Student: The target is a bacterial surface antigen, possibly just one domain of it: MNDHQNEHPIHHDWRTDYSNRPYYGDLQREVPDIDYDRDLRSAYELGERERNLYGENARFEDSEPDLQTKWEEFKADSRLKWEHAKHAIKDAWDKI

The starting binder is a nanobody: EVQLVESGGGTVQPGGSLRLSCEVSGTGFRIFAIGWDRQAPGKQRELVATITSGGTTKYADSVKGRFAISRDKDKNTVYLEMNNLKPEDTAVYYCDVMAIDLVLGRGTFSWGQGTQVTVSS

Where do they meet?

Tutor: Mainly on the target's helices, at Arg41, Glu45, Arg49, Leu53, Tyr54, Lys70, Glu73 and Phe74, with Ala76 and Asp77 in a loop. The nanobody's CDR3 supplies many of the contacts, helped by CDR1, CDR2 and the framework. Numbering runs sequentially along each chain, without an antibody scheme. All structures and binding effects here are computed, not measured. Each step is compared with the incumbent, the best design so far.

Student: We begin with the binder's Gly105 to Ser, in CDR3. The glycine makes a backbone hydrogen bond with the backbone of target Asp77.

Tutor: Predicted affinity is about the same, so the starting design stays. Serine keeps that bond, adds another to Asp77 and rests against it. An extra hydrogen bond may gain little when it merely replaces one to water.

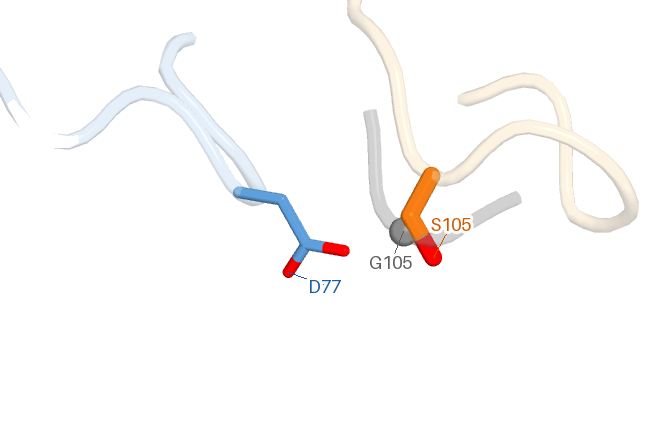
Gly105 to Ser beside Asp77, with the old side chain gray, the new one orange and target residues blue, as in all close-ups. Each close-up shows one of several predicted models, with close polar atoms joined by dashes; the text counts only contacts that most of the models share.

Student: What about Tyr59 to Phe, in CDR2? The tyrosine has no lasting contact with the target.

Tutor: The calculation has no real preference, and tyrosine stays. Phenylalanine just grazes target Leu53, while binder Lys58 loses its salt bridge to target Asp66 and binder Gly107 its hydrogen bond to target Arg41. The hydroxyl seems dispensable.

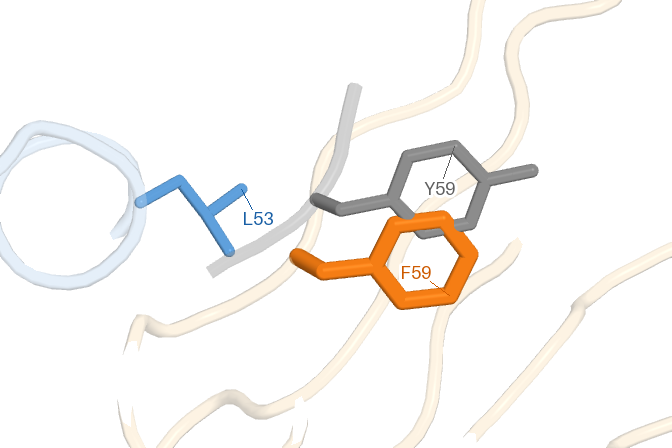
Tyr59 to Phe, with target Leu53.

Student: Next come Met98 to Gln and Phe109 to Gln, both in CDR3. Met98 lies against target Arg49 and Phe74, and Phe109 against Glu45 and Arg49.

Tutor: The pair is disfavored by the calculation, and no reliable binding arrangement emerges. Polar amides probably cover the aromatic ring and the charged residues' carbon stems poorly, though neither mutation can be blamed alone.

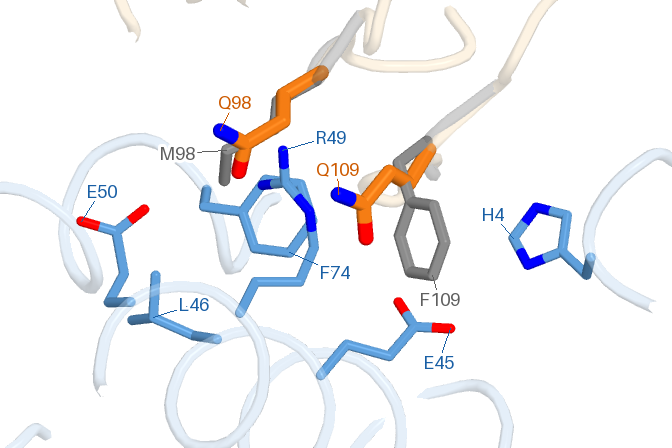
Met98 to Gln and Phe109 to Gln, laid onto the earlier pose, with target Glu45, Arg49 and Phe74.

Student: And Asp96 to Tyr? This CDR3 aspartate forms a salt bridge with target Arg49.

Tutor: The variant is about as likely to bind, by the model, and aspartate is retained. The binder shifts, and tyrosine both hydrogen-bonds to Arg49 and leans on it, which may make up for the lost charge pairing.

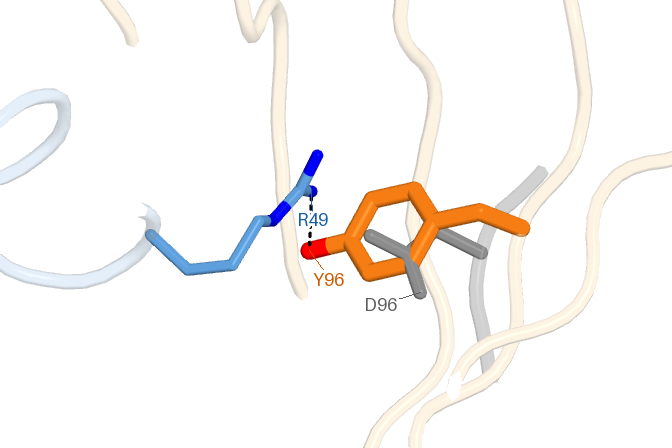
Asp96 to Tyr, with target Arg49.

Student: Now Ala99 to Lys with Ile100 to Pro, in CDR3. Ala99 brushes target Phe74, while Ile100 nestles against Phe74 and Ala76.

Tutor: Together they are expected to reduce affinity, and the binder's placement becomes uncertain. Proline could distort the loop, or lysine could be unwelcome near a nonpolar patch; this step cannot separate the two.

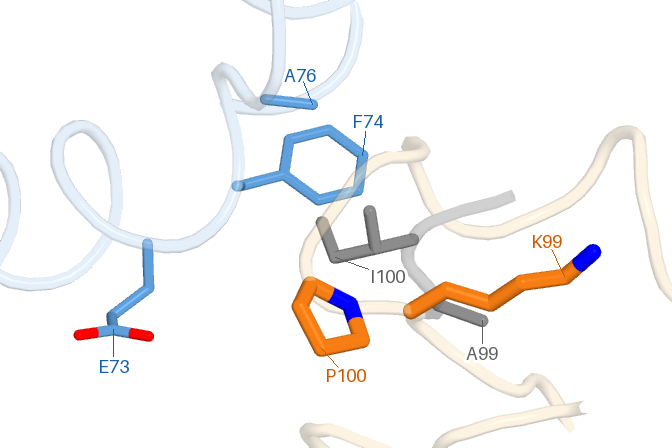
Ala99 to Lys and Ile100 to Pro, laid onto the earlier pose, with target Glu73, Phe74 and Ala76.

Student: What if the only mutation is Ile100 to Lys, at that same contact with Phe74 and Ala76?

Tutor: Predicted affinity is lower, again without a dependable pose. This patch appears to prefer a compact hydrocarbon to a flexible, charged side chain, even with the target's acidic Glu73 nearby.

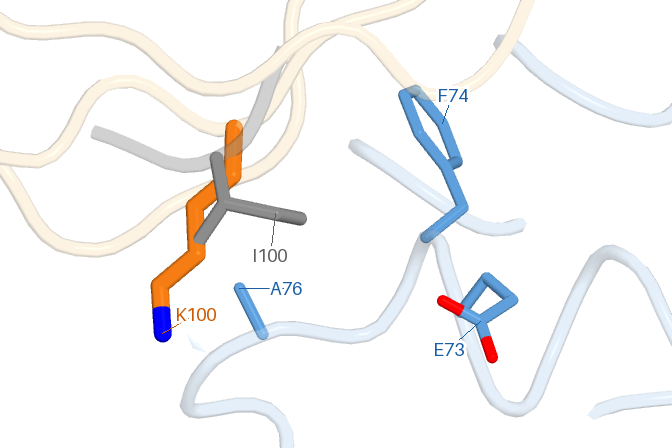
Ile100 to Lys, with target Glu73, Phe74 and Ala76.

Student: How does Thr50 to Leu fare? This CDR2 threonine only skims target Leu53.

Tutor: It is less likely to bind, by the model, which cannot settle on a complex. Leucine may be too bulky here or lack a useful hydroxyl, but so faint an original contact explains little.

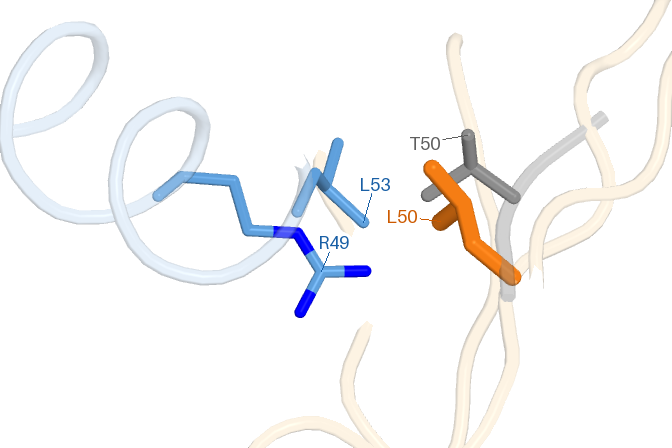
Thr50 to Leu, with target Arg49 and Leu53.

Student: Then Phe32 to Val in CDR1, with Thr52 to Ser in CDR2. Phe32 rests on target Lys70 and Glu73; Thr52 has no regular partner.

Tutor: This pair is favored by the calculation and becomes the incumbent. Val32 touches Glu73 alone, and Ser52 remains out of contact. Binder Trp111 gains target His8, while the Lys58 salt bridge to Asp66 disappears. A smaller residue at 32 may let the binder seat better, but either mutation could be responsible.

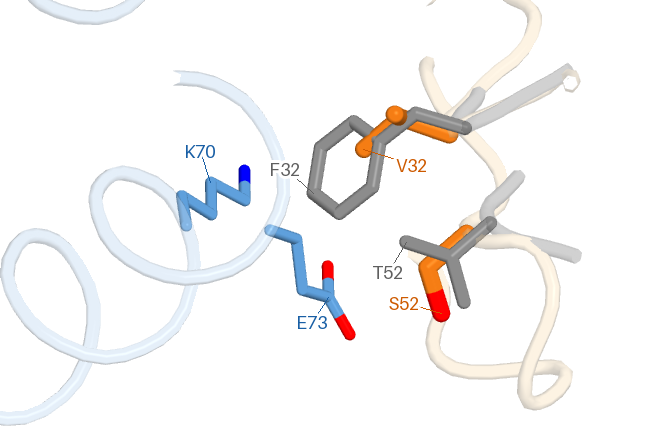
Phe32 to Val and Thr52 to Ser, with target Lys70 and Glu73.

Student: On that design, what about Ile100 to Thr with Arg106 to Ala? Ile100 still meets target Phe74 and Ala76, and Arg106, also in CDR3, now lies along target Asp37.

Tutor: Predicted affinity drops. Thr100 hydrogen-bonds to the Glu73 backbone and keeps Ala76 but loses Phe74; Ala106 merely brushes Ala76. Giving up either the Phe74 or the Asp37 contact could outweigh the new bond.

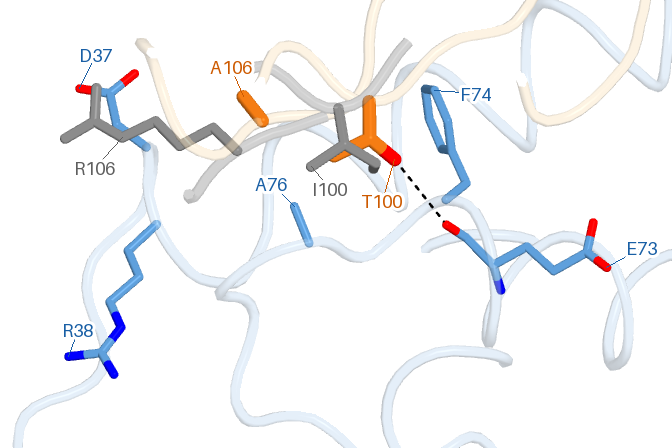
Ile100 to Thr and Arg106 to Ala, with target Asp37, Glu73, Phe74 and Ala76.

Student: And Leu104 to Ser, where the CDR3 leucine makes glancing contact with target Asp77?

Tutor: The mutation is expected to reduce affinity. Serine has no persistent contact with the target. Leucine might help shape the loop, since the contacts alone hardly account for the loss.

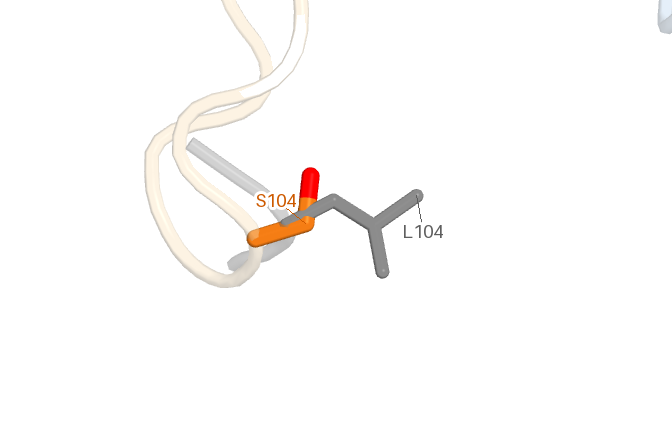
Leu104 to Ser, with the old binder laid onto the new pose and no target residue close enough to draw.

Student: Next, Ala99 to Leu with Phe109 to Asp. Ala99 grazes target Phe74, and Phe109 now covers Glu45, Arg49 and Phe74.

Tutor: This variant is far less likely to bind, by the model, and has no trustworthy pose. Aspartate would remove nonpolar surface and put a negative charge beside Glu45, a plausible cause, although Leu99 may contribute.

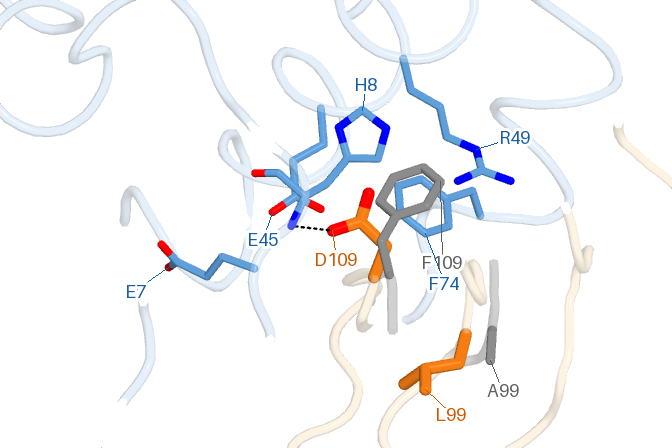
Ala99 to Leu and Phe109 to Asp, with target Glu45, Arg49 and Phe74.

Student: What does Arg106 to Ser do by itself, given the arginine's contact with target Asp37?

Tutor: It is disfavored by the calculation. Serine hydrogen-bonds to target Arg41 but no longer reaches Asp37. Arginine's length, and perhaps its positive charge near that acid, seems to be worth more.

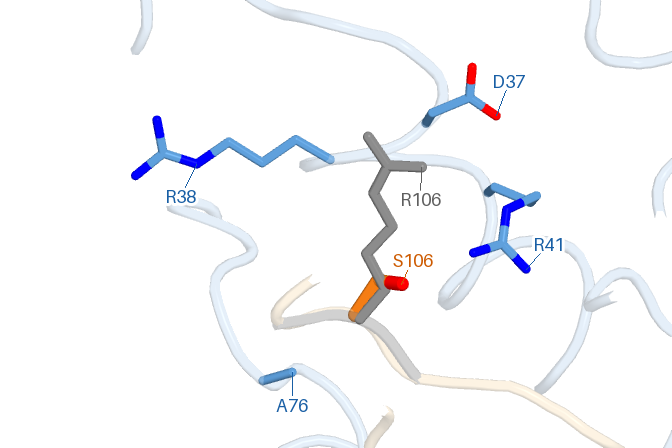
Arg106 to Ser, with target Asp37, Arg38 and Arg41.

Student: And Val32 to Ala, where valine sits against target Glu73?

Tutor: Predicted affinity is lower. Alanine scarcely reaches Glu73. Together with the earlier change from phenylalanine, this suggests a medium-sized side chain suits the position, large enough to maintain contact.

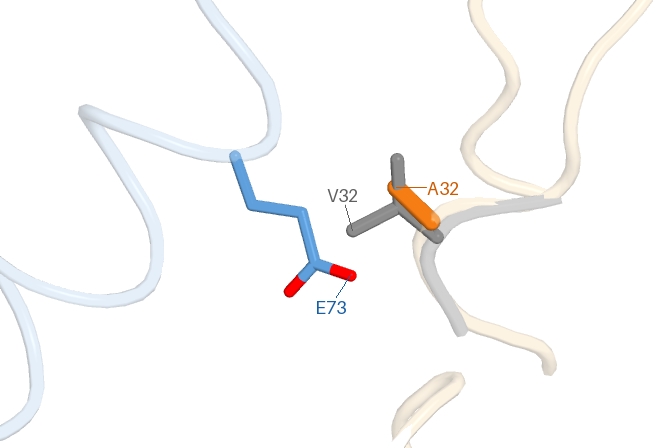
Val32 to Ala, with target Glu73.

Student: Now Asp96 to Leu. The aspartate lies against target Arg49 and keeps its salt bridge to it.

Tutor: That is expected to reduce affinity. Leucine makes no lasting target contact, and the binder's framework Leu47 also loses Arg49. Gains elsewhere, including a salt bridge from binder Arg106 to target Asp37, do not compensate. Since tyrosine is tolerated, position 96 seems to need a polar partner for Arg49, not necessarily a charged one.

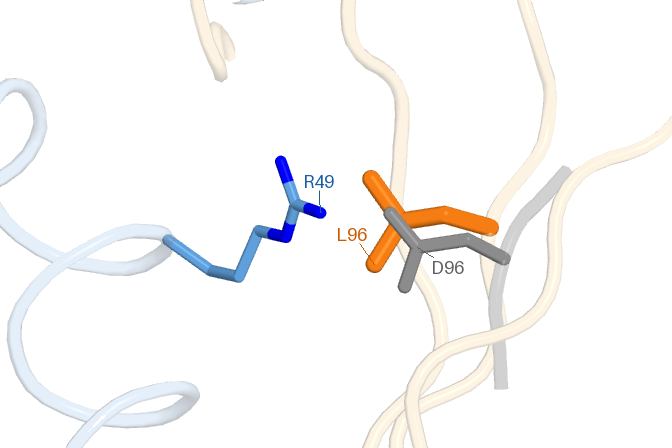
Asp96 to Leu, with target Arg49.

Student: What about Ala99 to Phe, at its light contact with target Phe74?

Tutor: Predicted affinity is higher, and Phe99 joins the incumbent. The ring itself still only grazes Phe74. Elsewhere, binder Arg106 forms a salt bridge with target Asp37, and binder Gly107 and Thr108 hydrogen-bond to target Ser42 and Glu45, respectively. Binder Leu47 and Lys58 lose contacts with target Arg49 and Tyr54. The benefit may be indirect, through the shape of CDR3.

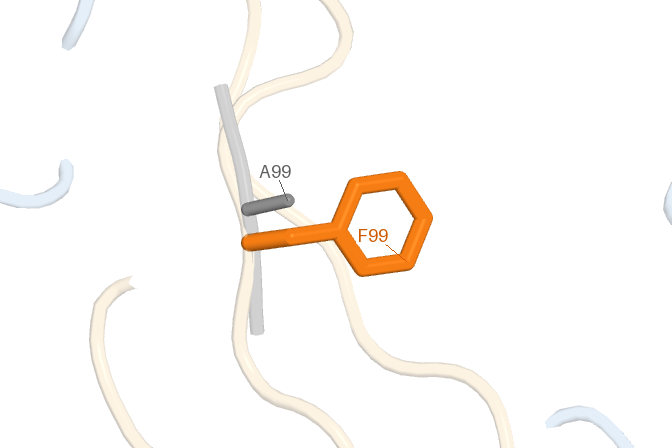
Ala99 to Phe, with no target residue close enough to draw.

Student: Then Phe109 to Leu? The ring now spans target Glu45, Leu46, Arg49 and Phe74.

Tutor: The calculation favors it, so Leu109 is carried forward. It keeps Glu45 and Arg49, and its backbone hydrogen-bonds to target His8. Binder Leu47 and Met98 regain Arg49, and Thr50 hydrogen-bonds to it, although the three polar contacts gained in the previous step vanish. A smaller nonpolar side chain may let its neighbors close around Arg49.

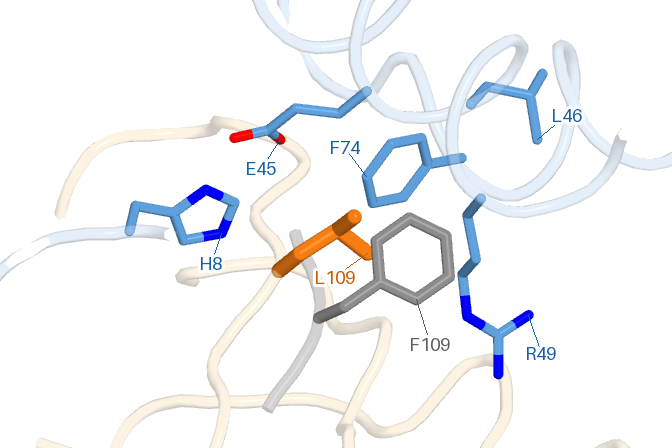
Phe109 to Leu, with target His8, Glu45, Leu46, Arg49 and Phe74.

Student: How about Ile100 to Tyr with Arg106 to Gln? Ile100 touches target Phe74 and Ala76, and Arg106 lies along Asp37 and Arg38.

Tutor: Predicted affinity is far lower, and no convincing complex forms. Tyrosine may crowd the isoleucine's patch, while glutamine gives up reach and charge. Their separate contributions are unknown.

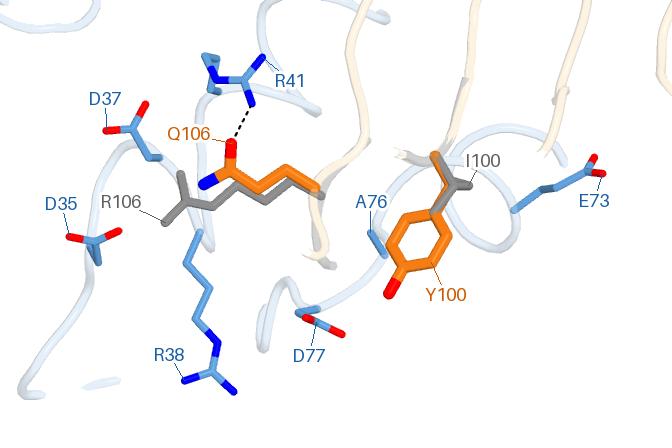
Ile100 to Tyr and Arg106 to Gln, with target Asp37, Arg38, Glu73 and Ala76.

Student: And Tyr59 to Lys, with the tyrosine now brushing target Leu53?

Tutor: It is expected to leave affinity about unchanged, and the incumbent stands. Lysine brushes Leu53 too, while binder Arg106 loses target Arg38. With phenylalanine also tolerated, position 59 looks peripheral.

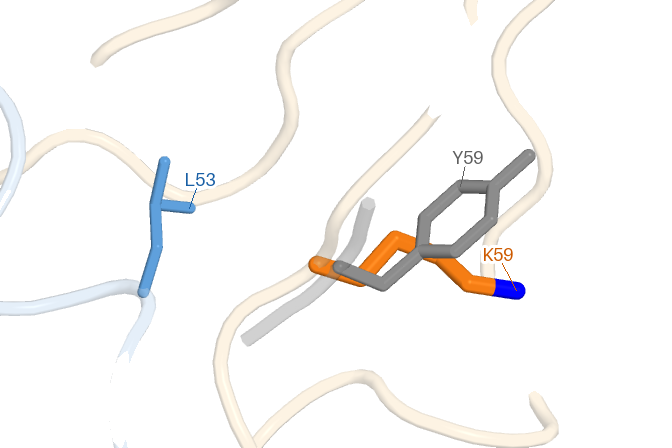
Tyr59 to Lys, with target Leu53.

Student: What of Thr50 to Leu on this incumbent? The threonine now hydrogen-bonds to target Arg49 and rests against Leu53.

Tutor: Once more it is less likely to bind, by the model. Leucine keeps Leu53 but cannot make the hydrogen bond, and binder Met98 loses target Lys70. Both attempts suggest that a small, hydroxyl-bearing side chain fits better here.

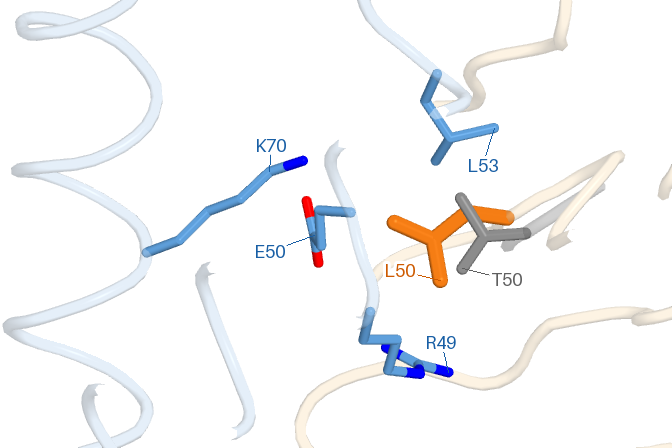
Thr50 to Leu, with target Arg49, Leu53 and Lys70.

Student: Which design is best overall?

Tutor: The one carrying Phe32 to Val, Thr52 to Ser, Ala99 to Phe and Phe109 to Leu. Its predicted affinity is far higher than the start's, with moderate confidence in the modelled interface. Its sequence is: EVQLVESGGGTVQPGGSLRLSCEVSGTGFRIVAIGWDRQAPGKQRELVATISSGGTTKYADSVKGRFAISRDKDKNTVYLEMNNLKPEDTAVYYCDVMFIDLVLGRGTLSWGQGTQVTVSS

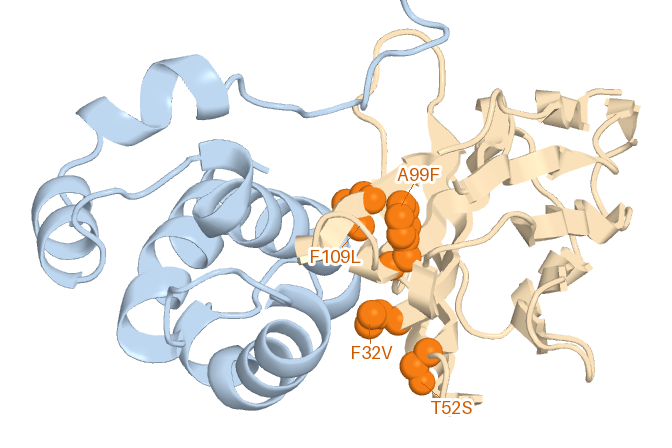
The final complex, with the target pale blue, the binder pale orange and side chains that differ from the start as orange spheres.

Student: So what does this target want from a binder?

Tutor: The predictions favor surrounding target Arg49 with polar partners, the binder's Asp96 and Thr50, and nonpolar ones, Leu47, Met98 and Leu109. They favor isoleucine at binder position 100 against target Phe74 and Ala76, valine at 32 against Glu73, and a long arginine at 106 beside Asp37. Phenylalanine at 99 and leucine at 104 appear helpful despite little direct contact, while 59 and 105 tolerate the changes tried.

They argue against leucine at 50 or 96, shrinking 32 to alanine or 104 or 106 to serine, and lysine at 100. Polar replacements at 98 and 109 also look risky, though they appear only in paired mutations. Above all, the predictions favor preserving the fit around Arg49 and Phe74 over simply adding hydrogen bonds.